# Binding a helical face of a sigma factor 70 region 4 domain protein

A site that mixes exposed hydrocarbon with charge poses a chemical problem: a binder must cover the nonpolar surface without stranding polar groups away from water. The target here, an RNA polymerase sigma factor 70 region 4 type 2 domain-containing protein from Kutzneria, presented such a site, with aromatic and aliphatic side chains lying among charged ones on its helices. The binder was a 67-residue miniprotein.

Target sequence: MNSARDEYRGQEQFRAAFTEFFNSNFEAVETYIRRLWPAADATAIAQDTFAVLLLRWDEITSSRRGYAFRVARHKTIEEYQRRREVATGLADVTGVDRIVQPHYPSDQEHVVAAIHALPPRLREAISLSVLDWPPTRIAKAMRLPVRTVHGYLSEARARIHEHLYGPRRRRHVGAEDEE

Starting binder: MSKKFLKFFIRQLRKKPNYSKKAFKILVKQYILFLRGDKELSEEEKKKLIEEAKRKYKEYEGEEEEE

Modelled complex:
Amino acid sequence: MNSARDEYRGQEQFRAAFTEFFNSNFEAVETYIRRLWPAADATAIAQDTFAVLLLRWDEITSSRRGYAFRVARHKTIEEYQRRREVATGLADVTGVDRIVQPHYPSDQEHVVAAIHALPPRLREAISLSVLDWPPTRIAKAMRLPVRTVHGYLSEARARIHEHLYGPRRRRHVGAEDEE
Amino acid sequence: MSKKFLKFFIRQLRKKPNYSKKAFKILVKQYILFLRGDKELSEEEKKKLIEEAKRKYKEYEGEEEEE
């Protein structure tokens, strides 16, 4: 247990460092978000990005600036998908033409959970795809061969589909009545 | 503190809770400490903002304790 004096001193150093980081990087992060999605509320997304940096300051072992840009990209994609919560982006991700009528309060929560459950590289690829990036642009951003990106997108769509609609063959084989 | 920096904190406290109780407590604590150390805002402005932050935290804590 550190003394109260050491803890107070560490918090002052943190606040000074965070303030300088915020002032030095906020506009760059806003600009990056607008490049990804010109119509974004980039100020709001940047603010939420810096909240992550504040909360995880001591956990970041690499460049905090690089981390901020990665978080900003993730949040931009999440916000884009949220605004397209009507089936357009969902249809592209699932590959399903039909509108599924849910009995749940929110279909968005199920799709978000499906994407979130993906391994990191699959999740990143599909998230950029729903921002309408072509596979060649995704490949450049991820520093992967285009064939690898095509494979990631195909697998991501299959996993999301299974997450949303379940294993119908397994339900058919071992289905329980209403229990 | 700058206007951008102040708006950053205000946004985090006004959002519907996406934060765990621990995370929200950290945000409120840091906001209050930033306000107390600020030399650009008037003392009346600081007092008003700090009271609002404490009220928001108390509302959030009360919801958790009822569960």

All structures and effects came from comparing computed models, and none was measured. Each round applied substitutions to the reference, the best design up to that point.

At the start, binder helix 1 laid F5, F8 and F9 against a nonpolar patch that included the target's F18, F22, F50 and L54. Binder helix 2 ran from the target's L55 towards its F14 and R15.

## The polar margins and the aromatic patch

Round 1 combined R11H with L33S and was predicted to be tolerated. In helix 1, R11 had lain along the target's A44 and Q47 and formed a salt bridge with its D48. Histidine offered hydrogen bonds to the target's Q47 and D48 instead. In helix 2, serine replaced leucine's nonpolar contact with the target's R15 by a hydrogen bond. These exchanges appeared roughly even, and the reference was kept.

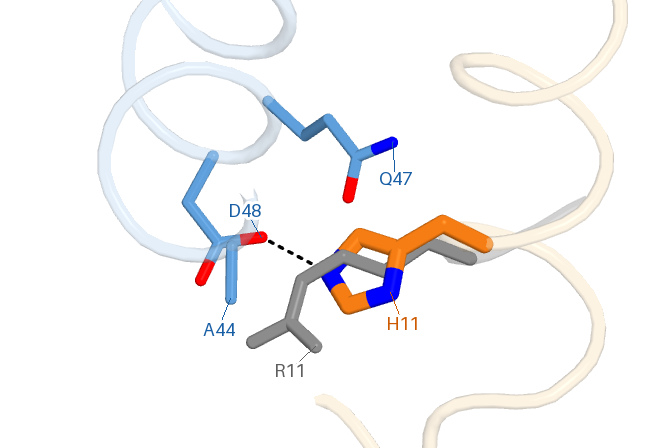
R11H beside the target's A44, Q47 and D48, with the old side chain gray, the new one orange and target residues blue. Throughout, dashed lines are the polar contacts of just the one model drawn; some don't hold up in repeat predictions, and the text doesn't count them.

With S20D and L33S in round 2, the modelled interface was again about the same. Binder position 20, in the loop between the helices, made no lasting target contact as either residue. S33 once more hydrogen-bonded to the target's R15, suggesting that a small polar group suited this charged neighbour as well as leucine did. Neither substitution was retained.

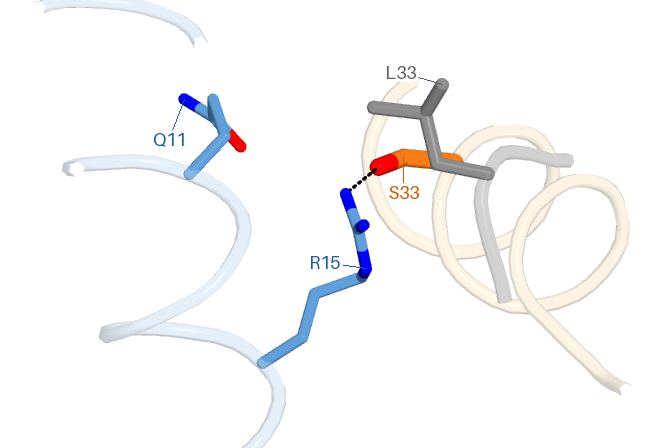
L33S with the target's Q11 and R15.

Round 3 introduced F5Q and F8L in helix 1, and the modelled interface deteriorated sharply. F5 had rested on the target's F18 and F22; glutamine lost F18, although it hydrogen-bonded to the target's T19. F8 had spanned the target's F18, F22, Q47, F50, A51 and L54, whereas leucine fell short of F18 and L54. A new hydrogen bond was probably poor compensation for the lost nonpolar contact, but the two substitutions could not be judged separately.

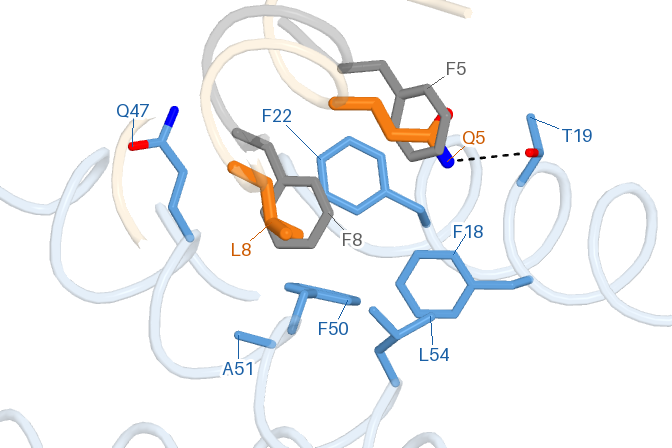
F8L and F5Q among the target's F18, T19, F22, Q47, F50, A51 and L54.

The S20D and K56A pair of round 4 was expected neither to help nor to hurt. Neither the loop position nor position 56, in binder helix 3, engaged the target steadily before or after, which fitted the neutral result. The starting design remained the reference.

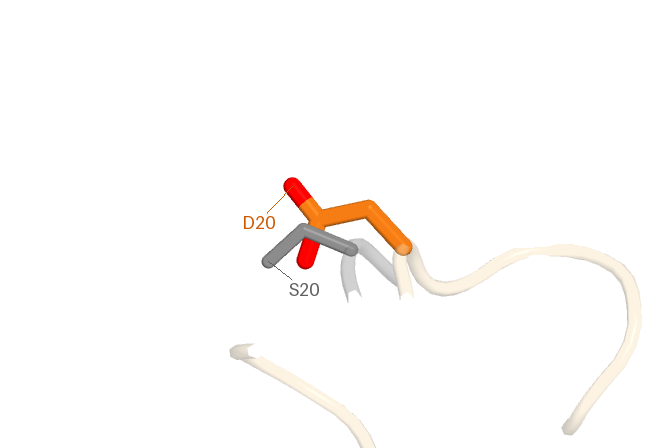
S20D, with no target residue near enough to be drawn.

In round 5, F8Y with L27V was predicted to be severely damaging. The binder could no longer be placed reliably, so its new contacts were unknown. Tyrosine may have pushed a hydroxyl into the largely nonpolar surroundings of F8, while valine shortened a helix 2 side chain that had reached the target's L54 and L55. Either could have contributed.

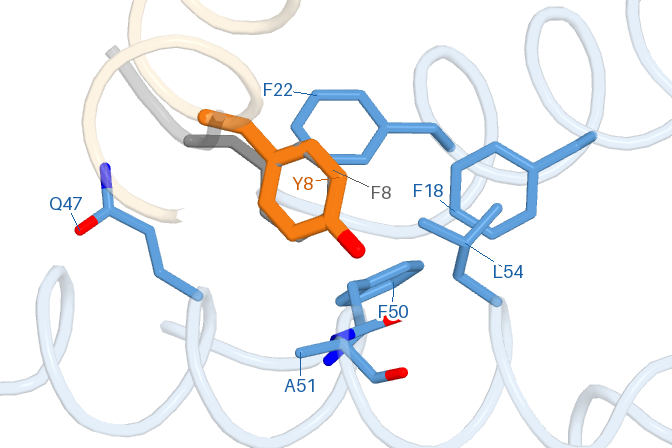
F8Y with the target's F18, F22, Q47, F50, A51 and L54.

Round 6, comprising F5W and Q30E, was expected to hurt greatly. Again no trustworthy binding arrangement emerged. Tryptophan might have crowded the target's F18 and F22, and glutamate brought a charge to a helix 2 position that had leaned on the target's F14. Both explanations remained conjectural.

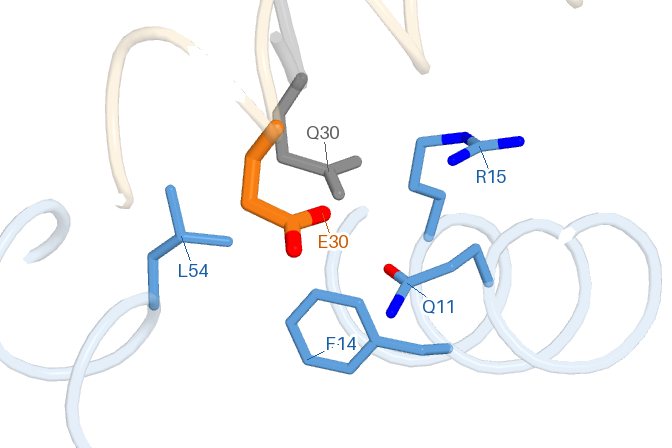
Q30E near the target's Q11, F14, R15 and L54.

Round 7 paired F5M with G37A, and the modelled interface improved. Flexible, nonpolar methionine kept the contacts of F5 with the target's F18 and F22 and added its T19. At the end of helix 2, alanine reached the target's R15, which glycine had not, and may also have steadied the helix. Binder Q30 gained the target's L54 and binder F34 its F18, although K4 left the target's F26 and L33 left its R15. The credit could not be divided, and both substitutions entered the new reference.

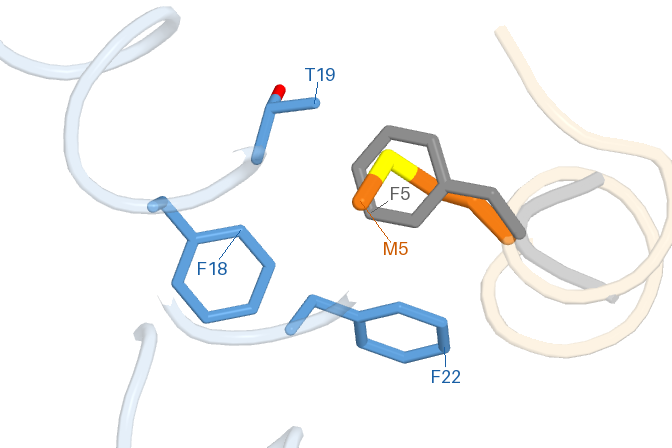
F5M against the target's F18, T19 and F22.

## The surfaces around the target's D48, L55 and R15

Q12D and Q30Y, tested in round 8, caused a large deterioration of the modelled interface. In helix 1, Q12 had hydrogen-bonded to the backbone of the target's Q47 and to its D48. Aspartate lost these bonds and set a negative charge beside D48, a likely source of repulsion. Tyrosine at binder position 30 still met the target's F14 and L54 but gave up glutamine's hydrogen bond to its Q11. The design was discarded.

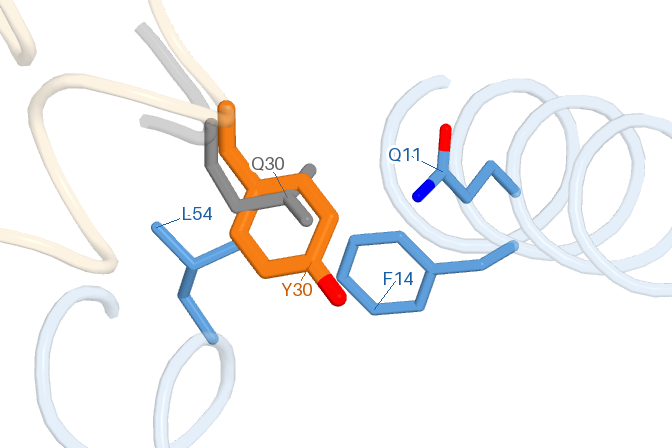
Q30Y with the target's Q11, F14 and L54.

Round 9 brought together S20D, A23D, I26K and L33S, a set predicted to be advantageous. Early in helix 2, A23 and I26 had simply touched the target's L55. Both replacements preserved that contact, while D23 added a salt bridge to the target's R56 and K26 a hydrogen bond to the backbone of its L55. Lysine can do both jobs because its amine ends a long hydrocarbon chain. S33 hydrogen-bonded to the target's Q11 and R15, where leucine had only touched Q11, and D20 stayed out of contact. Binder R14 also replaced K15 as a partner of the target's D48.

Because S20D and L33S had been neutral in round 2, positions 23 and 26 were the likelier source of the gain, though neither was tested alone. All four substitutions were carried into the reference.

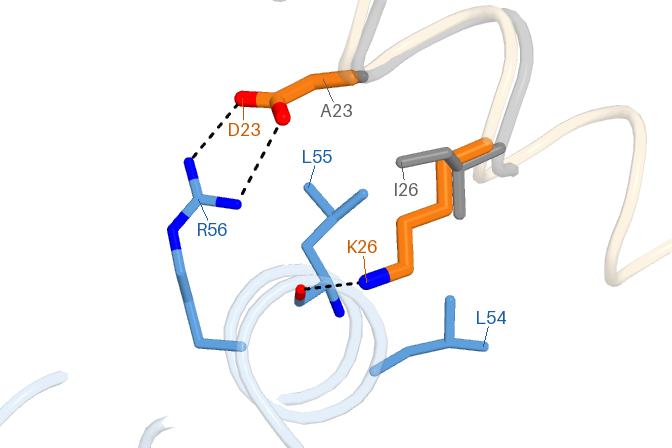
I26K and A23D beside the target's L54, L55 and R56.

For F8H, L27V, S33P and A37F in round 10, the prediction was heavy damage. The binder shifted on the target. The smaller, more polar histidine lost the target's F18, F50, A51 and L54 and moved towards its F26. V27 kept the target's L55 and gained its A51, and F37 lay against its Y8 and R15. Proline removed the hydrogen bonds of S33 and may have distorted helix 2. Withdrawal from the nonpolar patch was one plausible cause among several.

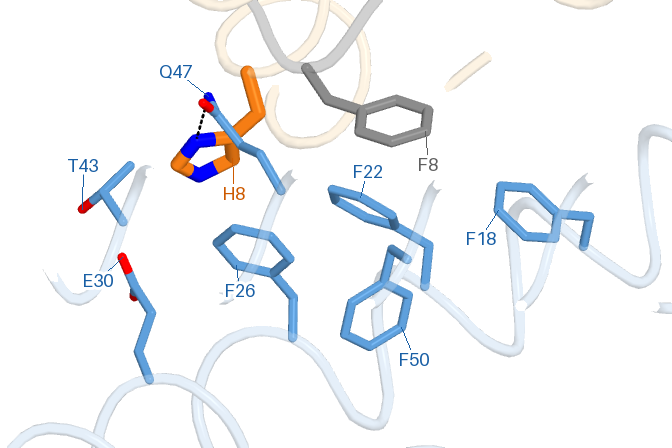
F8H with the target's F18, F22, F26, E30, T43, Q47 and F50.

## The flanks of helix 1 and the end of helix 2

Round 11 made K4R and Q12L, which together were expected to hurt. Near the start of helix 1, arginine maintained lysine's salt bridge with the target's E27 and added contact with its F22 and F26. Leucine still touched the target's A51 but could not reproduce the hydrogen bond from Q12 to the backbone of its Q47, which made Q12L the more likely liability.

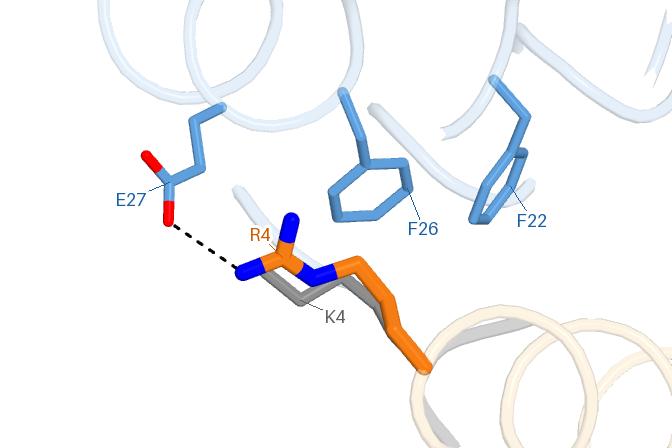
K4R beside the target's F22, F26 and E27.

The modelled interface also deteriorated in round 12, with K4E and A37L. Glutamate abolished the salt bridge to the target's E27, as expected of a like charge, and only grazed its F22. Leucine met the target's R15 just as alanine had, gaining no new partner for its bulk. The charge reversal offered the simpler explanation, though it was not isolated.

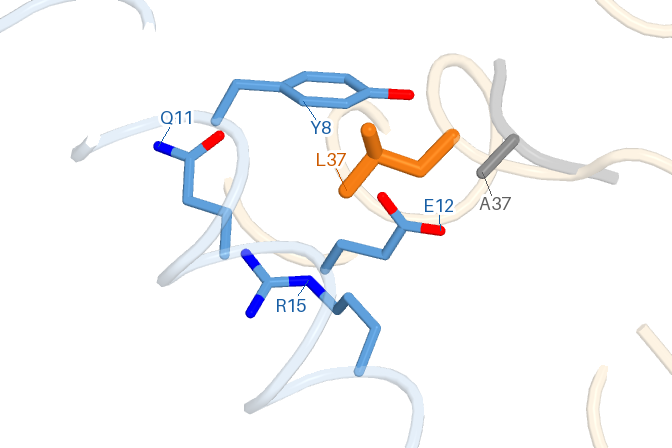
A37L near the target's Y8, Q11, E12 and R15.

In round 13, K4R with E63Y was predicted to be tolerated, leaving the reference in place. Binder position 63, in the tail, had no persistent target contact in either form. Arginine lay against the target's F22 and F26, this time without the E27 salt bridge, so that bridge seemed replaceable by other contacts. The result also strengthened the case against Q12L in round 11.

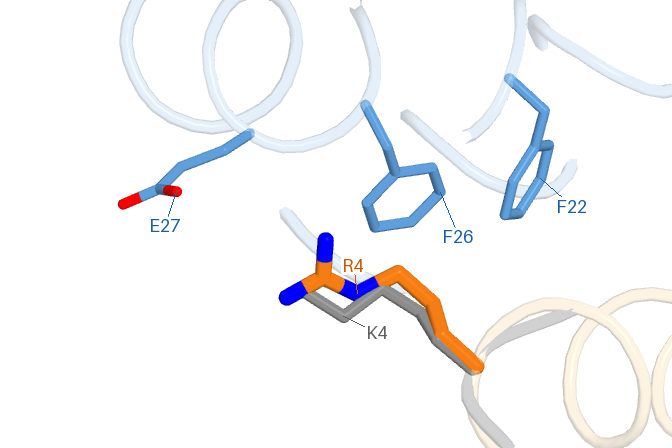
K4R with the target's F22, F26 and E27.

Round 14 tested K7Q and F9Y, both in helix 1, and the pair was predicted to be damaging. Position 7 only brushed the target's Q47 as either residue, and tyrosine met the target's L54 as phenylalanine had. These local contacts did not explain the result. Farther away, binder Q30 lost its hydrogen bond to the target's Q11 and binder F34 left its R15, hinting at a less well seated helix 2.

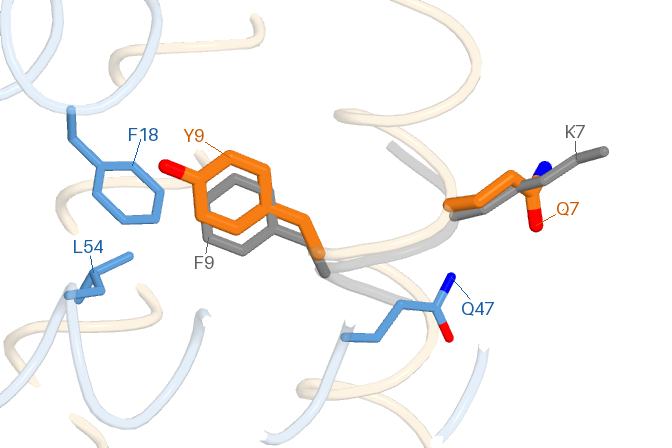
F9Y and K7Q with the target's F18, Q47 and L54.

## The centre of the patch and its edges

F8T, I10L, R11H and E65A, combined in round 15, were expected to hurt. Of the target residues that F8 had covered, threonine reached only F22 and Q47. H11 traded the salt bridge with the target's D48 for a hydrogen bond, and binder positions 10 and 65 stayed clear of the target. Since R11H had been tolerated in round 1, F8T was the probable cause. The loss was milder than in the other rounds that altered F8, for reasons the contacts did not reveal.

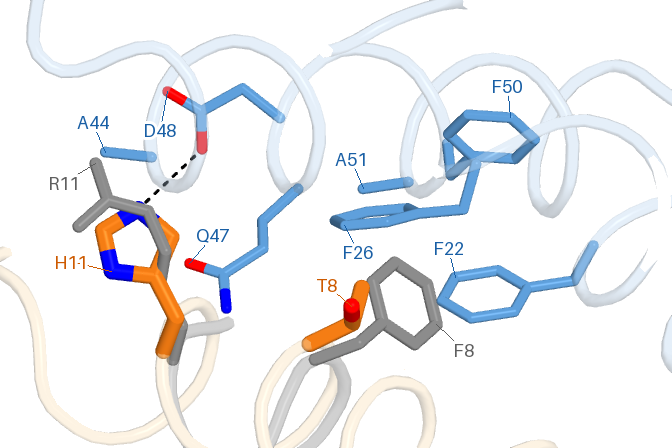
F8T and R11H among the target's F22, F26, A44, Q47, D48, F50 and A51.

Round 16 applied M5S, Q30V, S33K and A37D, and the modelled interface deteriorated markedly. Serine gave up methionine's contacts with the target's F18 and T19 and scarcely reached its F22, while binder F8 also lost F18. V30 stayed against the target's F14 and L54 but could not hydrogen-bond to its Q11. K33 lost serine's hydrogen bonds and placed a positive side chain by the target's R15. D37 formed a salt bridge with that arginine, which apparently could not offset the combined losses.

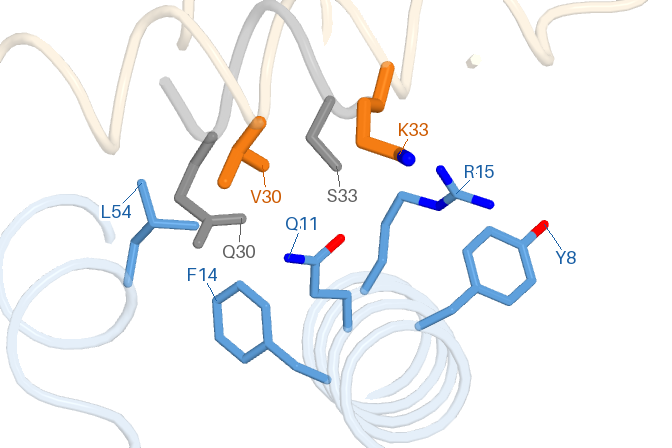
Q30V and S33K with the target's Y8, Q11, F14, R15 and L54.

## What the predictions favored

The best design was the reference from round 9, carrying F5M, S20D, A23D, I26K, L33S and G37A. Its interface was predicted with confidence and improved on that of the starting binder.

Final binder: MSKKMLKFFIRQLRKKPNYDKKDFKKLVKQYISFLRADKELSEEEKKKLIEEAKRKYKEYEGEEEEE

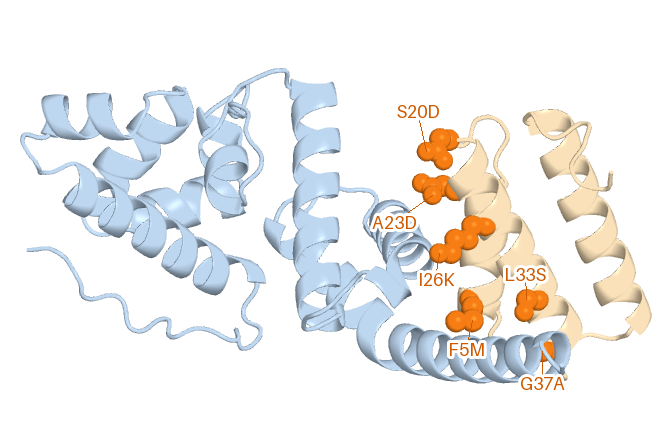
The whole final complex, with the target pale blue, the binder pale orange and the side chains that differ from the start as orange spheres.

The predictions favored a nonpolar centre, with phenylalanine at binder position 8 spanning the target's F18, F22, F50, A51 and L54. Every design that replaced it fared worse, although always with other substitutions present. Around it, the preferred design had flexible methionine at position 5, phenylalanine at 9 and 34, and leucine at 27.

At the edges, the models favored side chains that combined close contact with a matched polar bond: glutamine at binder position 12 for the backbone of the target's Q47, glutamine at 30 for its Q11, aspartate at 23 for its R56 and lysine at 26 for the backbone of its L55. Small residues at binder positions 33 and 37 suited the target's R15, while position 4 accepted lysine or arginine, and position 11 arginine or histidine.

The predictions argued against polar or oversized residues at binder position 5, replacement of F8 or either glutamine, and negative charges facing the target's E27 or D48.